# Designing a minibinder for a MarR family regulator

The surface in question is a largely helical face, with adjoining loops, of a MarR family transcriptional regulator from Pseudomonadota. All structures and outcomes here are computational predictions, untested by experiment.

Target sequence: MPNEKRDLSDETVTAWARLVRISQAVLSKVEADLKAADLPPLSWYDALLELERARPDGLRPYQLQERMLLAQYNMSRLTDRLAKAGYIEREDCSDDGRGQILKIDSAGRGLLQRMWPVYRKAIAAHFAEKLDTDETAALSRMLIKLR

Starting minibinder, 94 residues: QRRRRADRERLRLKVLEFVDVAEDRHRISWFAENRDDGDGDGAEADARLAARLRERLVRLFASFSPEEREELERAAREDPAVRRIVAALRAARQ

Folding the sequences together gives this model.
Amino acid sequence: MPNEKRDLSDETVTAWARLVRISQAVLSKVEADLKAADLPPLSWYDALLELERARPDGLRPYQLQERMLLAQYNMSRLTDRLAKAGYIEREDCSDDGRGQILKIDSAGRGLLQRMWPVYRKAIAAHFAEKLDTDETAALSRMLIKLR
Amino acid sequence: QRRRRADRERLRLKVLEFVDVAEDRHRISWFAENRDDGDGDGAEADARLAARLRERLVRLFASFSPEEREELERAAREDPAVRRIVAALRAARQ
């Protein structure tokens, strides 16, 4: 077992540094492609897709935060912006006395449709095309162990 | 003790793989059904990808023992996309 020694190998240090730097660099390239297409940040896509998956019930803000691919520091800022742009609705829960349920609007579903082709192409260019089929499968198997 | 820990970890990773593939399929199939730009080739490519992901889910689901399925049912309670596909696959096996 690797934990018996506790020492970090040269290969472990290199792999760790690459994981951190490359994930940020690839995400930055994807964001740049969205911006170049005059589309909102990937966090908007991420949130809207999770709300689409949660139809018709919707999600509370903490549930949305837990399900999103991208970590969010300020969920209320994100949800405020989405609501002001007309992409989501917020419903008060009367049984609860407090709290909101977030639901995607038809305009938000339209935004998902516009963003996906650009995002799909960015994934292909900056990630998928760099690896062959065996490498992609191996990477996926290794990464799930870290989850 | 070691065997039980290894078995639990194996099950955890198996459930996580199912959840990931179910979520990926949901993302892709929604776009395959909702393209409004006249891009028939893109919609067909997305539909083929969604079909491949569904085939993978069928194989994964069949690999769960009845005991292991309890963990999958727990995941389904927390994730509507997982819930929907588990219900469909269960019905198809009957």

Each variant swaps binder residues in the current lead, the best design so far, and is compared with it.

## The binder's first and fourth helices

We begin with Leu13 to Ile and Asn34 to Val, both in helix 1. The starting design has no reliable pose, so neither old residue has known partners. The variant is a poorer predicted binder. It also lacks a convincing pose, leaving no contacts to explain the result.

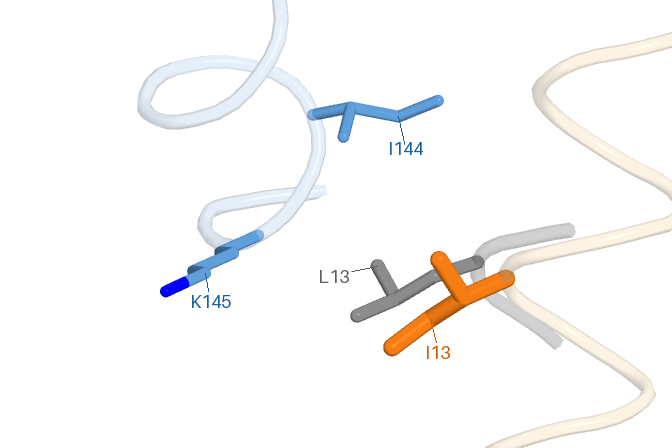
Leu13 to Ile near target Ile144 and Lys145, with the old side chain gray, the new one orange and target residues blue. The close-ups each come from a single predicted structure, whose polar contacts are dashed; the text goes by what most predictions agree on, which may be fewer bonds.

Still from the undocked start, helix 1 takes Glu23 to Met and helix 4 takes Pro80 to Arg. The pair is predicted to strengthen binding and becomes the current lead. A defined pose emerges: Met23 rests against target Arg53, while Arg80 hydrogen-bonds to the backbone of target Arg55 and forms a salt bridge with Asp57. Either swap could be responsible.

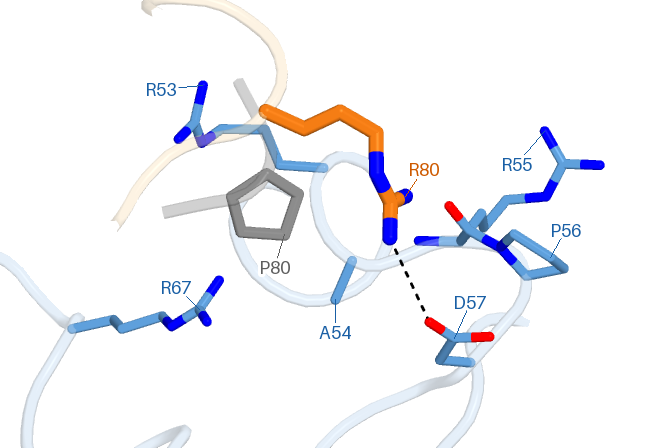
Pro80 to Arg beside target Arg53 through Asp57 and Arg67.

Next come Arg12 to Asn and Arg80 to Met. Arg12, in helix 1, only grazes target Lys145 and Arg147; Arg80 holds the contacts just described. Predicted binding weakens sharply, and the pose becomes uncertain. Both swaps remove a positive charge, but their effects cannot be separated.

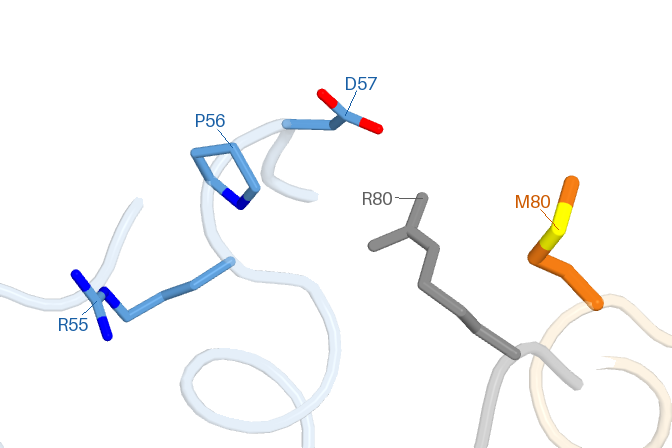
Arg80 to Met, overlaid on the earlier pose, with target Arg55, Pro56 and Asp57.

His26 to Trp alters a helix 1 residue that lies against target Arg53 and hydrogen-bonds to it. This variant is a far better predicted binder and takes the lead. Trp26 gives up the hydrogen bond but spans target Leu49, Glu52 and Arg53. Its broad ring probably gains by covering the leucine and the carbon stems of the charged residues.

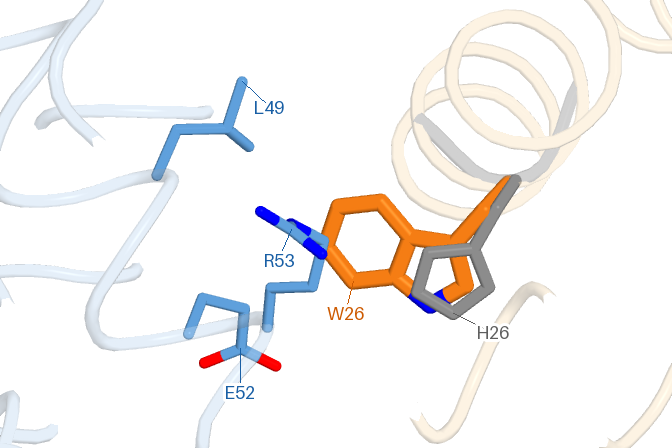
His26 to Trp against target Leu49, Glu52 and Arg53.

## Around target Trp116 and Leu49

Asp46 to Glu is paired with Arg80 to Met. In helix 2, Asp46 hydrogen-bonds to target Trp116 and forms a salt bridge with Arg120; Arg80 still holds target Arg55 and Asp57. The combination is predicted to be deleterious. Glu46 keeps both interactions, but Met80 finds no stable partner and binder Leu13 leaves target Ile144. Those losses or the longer acid may be the cause.

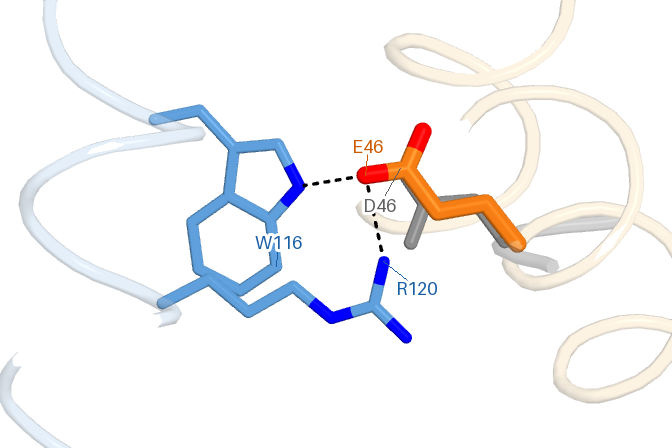
Asp46 to Glu with target Trp116 and Arg120.

Glu17 to Asp and Phe31 to His both fall in helix 1. Glu17 brushes target Ile144, whereas Phe31 nestles among target Tyr45, Leu49, Leu112 and Trp116. Predicted binding strengthens, and both swaps are carried forward. His31 loses Leu49 but keeps the other neighbors and adds a hydrogen bond to Tyr45. Asp17 still only brushes Ile144, from which binder Leu13 and Leu16 withdraw. A ring with polar nitrogens plausibly suits the tyrosine hydroxyl, though Asp17 may contribute.

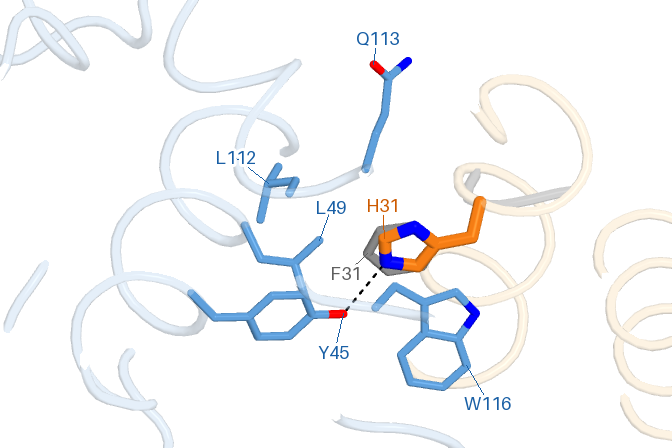
Phe31 to His among target Tyr45, Leu49, Leu112, Gln113 and Trp116.

Helix 2 now receives Asp46 to Trp and Arg56 to Thr. Asp46 sits against target Trp116, keeping its hydrogen bond and Arg120 salt bridge, while Arg56 scarcely reaches target Ser140. The result is a much poorer predicted binder with no dependable pose. Replacing a small, paired acid with a bulky ring is the likelier cause.

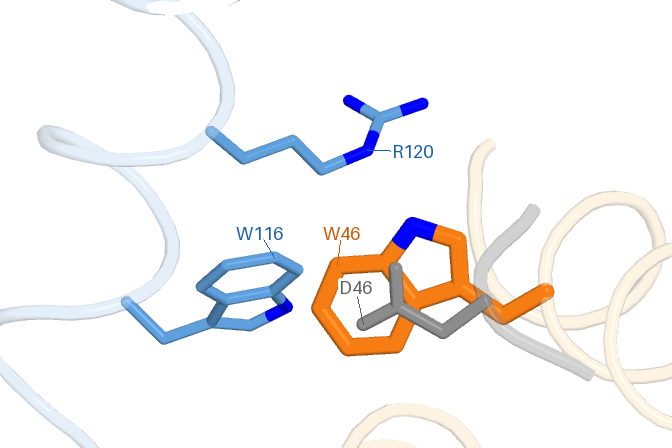
Asp46 to Trp near target Trp116 and Arg120.

Arg27 to Lys changes a helix 1 contact with target Leu49, and Arg80 to Tyr changes the partner of target Arg55 and Asp57. Together they are predicted to be neutral, so the lead stands. Lys27 preserves the packing, while Tyr80 makes no lasting contact. The polar bonds of Arg80 therefore appear dispensable here.

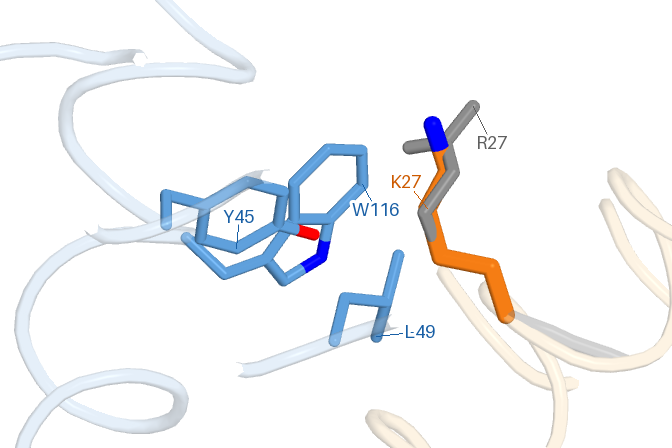
Arg27 to Lys with target Tyr45, Leu49 and Trp116.

## The edges of the interface

Leu16 to Phe enlarges a helix 1 residue resting on target Arg147. Predicted binding is essentially unchanged, and the lead keeps Leu16. Phe16 touches target Ile144 as well, suggesting that extra packing near the target's C-terminus is worth little.

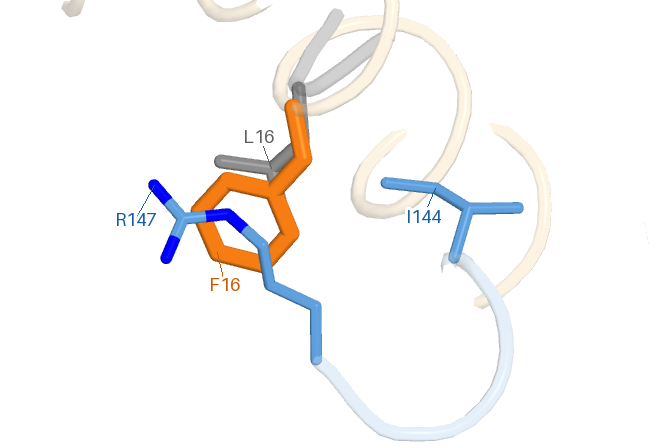
Leu16 to Phe beside target Ile144 and Arg147.

Asp37 to Pro, Asp79 to Trp and Ala81 to Glu arrive together. Asp37 is a loop residue without steady target contact. Asp79, in another loop, forms salt bridges with target Arg53 and Arg67, and Ala81 in helix 4 touches Arg53. The set is predicted to be beneficial and becomes the current lead.

Trp79 now lies against both arginines, Glu81 adds a salt bridge to its packing on Arg53, and Pro37 stays clear of the target. Binder Arg80 trades its Asp57 salt bridge for a hydrogen bond to the Arg53 backbone. Aromatic rings and acids both suit arginine, which may explain the gain, although no swap is isolated.

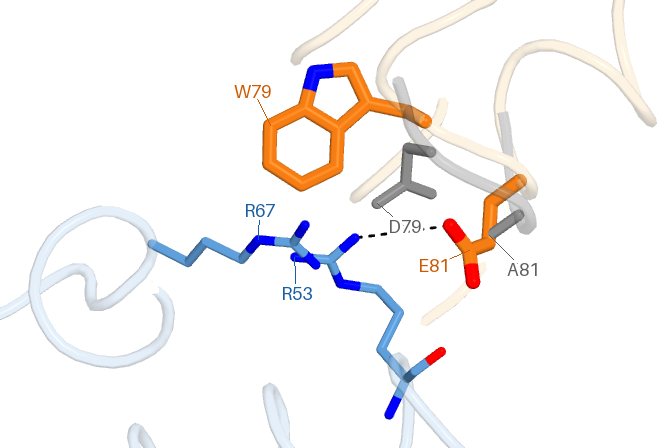
Asp79 to Trp and Ala81 to Glu with target Arg53 and Arg67.

Ala6 to Arg and Ala91 to Arg affect the binder's two ends, where neither alanine steadily touches the target. The swaps are predicted to be neutral and are not kept. Neither arginine finds a partner, probably because both are too far away.

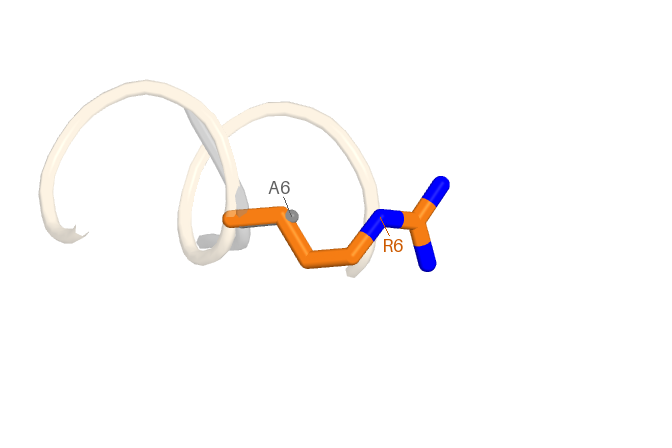
Ala6 to Arg, with no target residue close enough to draw.

## Helix 1 and its surroundings

The next variant combines Asp24 to Val, Ile28 to Asp and, in a loop, Asp39 to Glu. Only Ile28 has a steady partner, target Trp116. The swaps are predicted to weaken binding greatly. Val24 and Glu39 remain out of contact, Asp28 hardly reaches Trp116, and binder Asp46 stops packing on that ring. Binder Arg27 gains Trp116 and Leu16 gains Ile144, apparently without compensating. A short, charged side chain is probably a poor cover for the aromatic face.

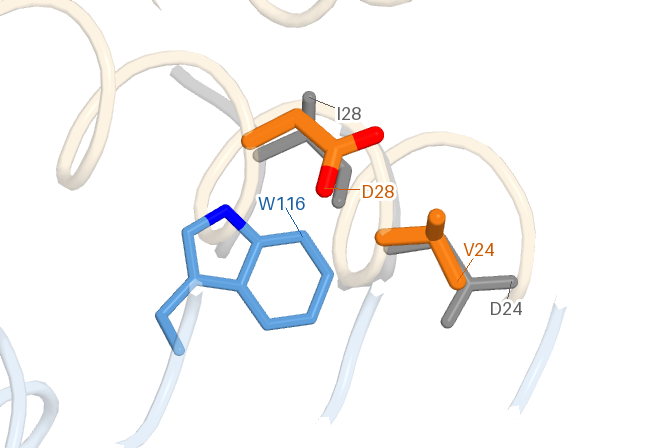
Ile28 to Asp and Asp24 to Val, with target Trp116.

Consider Leu16 to Gln, Asn34 to Leu and Ala45 to Gln. Leu16 rests on target Arg147, Asn34 packs against target Gln113 with a backbone hydrogen bond, and Ala45 in helix 2 skims target Arg120. This is a poorer predicted binder. The old contacts survive and Gln16 even adds target Ile144, so the contacts offer no clear explanation.

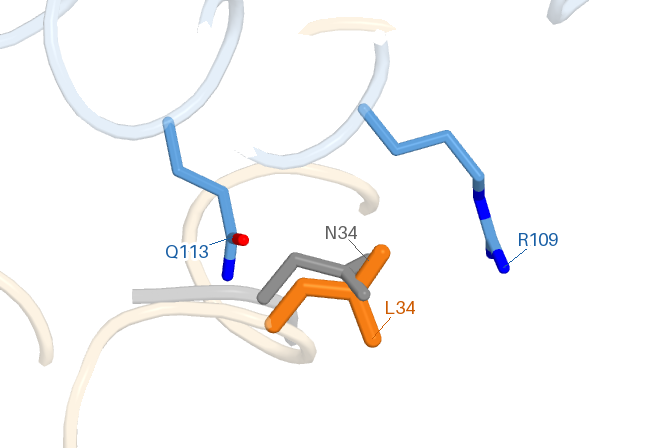
Asn34 to Leu near target Arg109 and Gln113.

Ile28 to Val and His31 to Arg alter neighbors on target Trp116; His31 also touches target Leu112 and hydrogen-bonds to Tyr45. The pair is predicted to be strongly deleterious, and no reliable pose remains. Valine may cover too little of the tryptophan, or a long, charged arginine may fit badly where a compact ring sat.

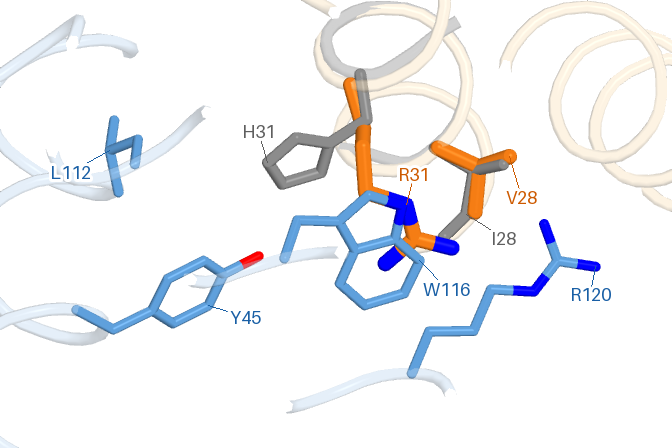
His31 to Arg and Ile28 to Val, overlaid on the earlier pose, with target Tyr45, Leu112, Trp116 and Arg120.

Ile28 to Asp returns, now with Phe64 to Trp. Ile28 leans on target Trp116, while the loop residue Phe64 has no stable target partner. Predicted binding falls steeply, and the pose is unresolved. The shared outcome of both Asp28 variants points toward a need for nonpolar packing here, though Trp64 could also disturb the binder's fold.

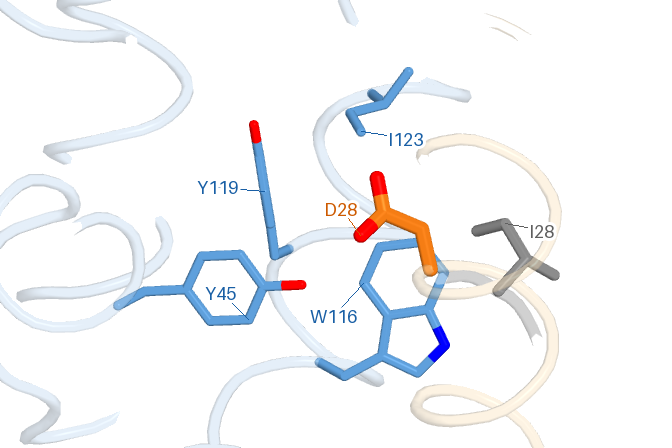
Ile28 to Asp, overlaid on the earlier pose, with target Tyr45, Trp116, Tyr119 and Ile123.

Lys14 to Leu in helix 1 and Ala62 to Gly in helix 2 replace residues with no steady target contact. The variant is a far poorer predicted binder, without a trustworthy pose. Interface contacts do not explain this; glycine may destabilize its helix.

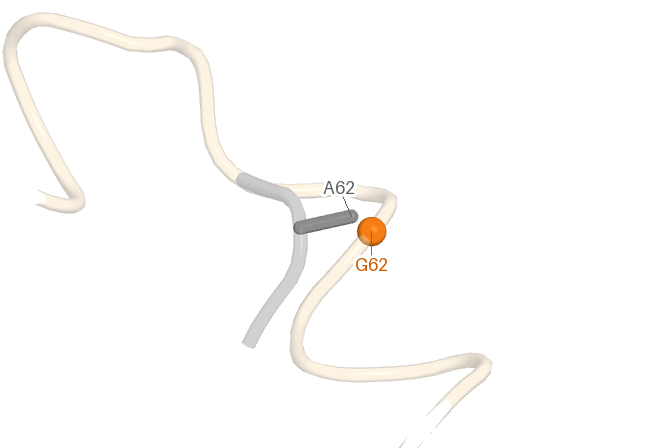
Ala62 to Gly, overlaid on the earlier pose, with no target residue close enough to draw.

Asn34 to His, Asp46 to Ala and Glu81 to Phe change the partners of target Gln113, of Trp116 and Arg120, and of Arg53, respectively. They are predicted to weaken binding. His34 keeps the Gln113 contacts, but Ala46 disengages and Phe81 only grazes Arg53. Binder Arg27 also comes near the like-charged Arg53, and the hydrogen bond to the Arg53 backbone passes from Arg80 to Met23. Losing the acids' salt bridges is a plausible cause.

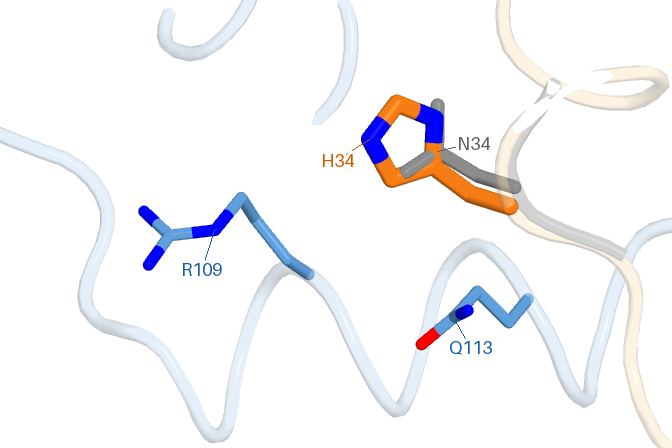
Asn34 to His near target Arg109 and Gln113.

## The interface as a whole

The best design is the lead that introduced Pro37, Trp79 and Glu81, and it also carries Asp17, Met23, Trp26, His31 and Arg80. It is a far better predicted binder than the start, with a confidently modelled interface.

Final sequence: QRRRRADRERLRLKVLDFVDVAMDRWRISWHAENRDPGDGDGAEADARLAARLRERLVRLFASFSPEEREELERAAREWREVRRIVAALRAARQ

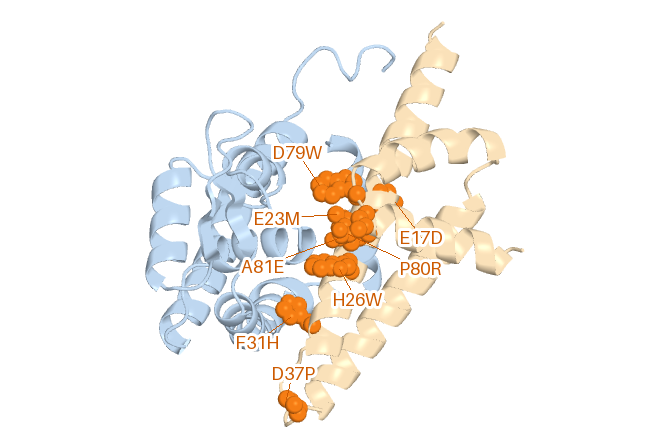
The final complex, with the target pale blue, the binder pale orange and side chains that differ from the start as orange spheres.

The predictions favor a large aromatic at binder position 26, covering target Leu49, Glu52 and Arg53. This is the only gain traced to a single swap. Around target Trp116, they favor nonpolar Ile28, a compact polar ring at 31 that bonds to Tyr45, and a short acid at 46 that pairs with Arg120. Around target Arg53, they favor packing from Met23 and Trp79 with an acid at 81.

Binder Trp30, which hydrogen-bonds to target Glu52, and Asp20, which pairs with target Arg147, also support the modelled interface but are never varied. Positions 16, 27 and 80 tolerate some swaps.

The predictions argue against shrinking or charging position 28, placing arginine at 31, or removing the acids at 46 and 81, although each is tested only alongside other swaps. They also discourage treating residues outside the interface as free to change.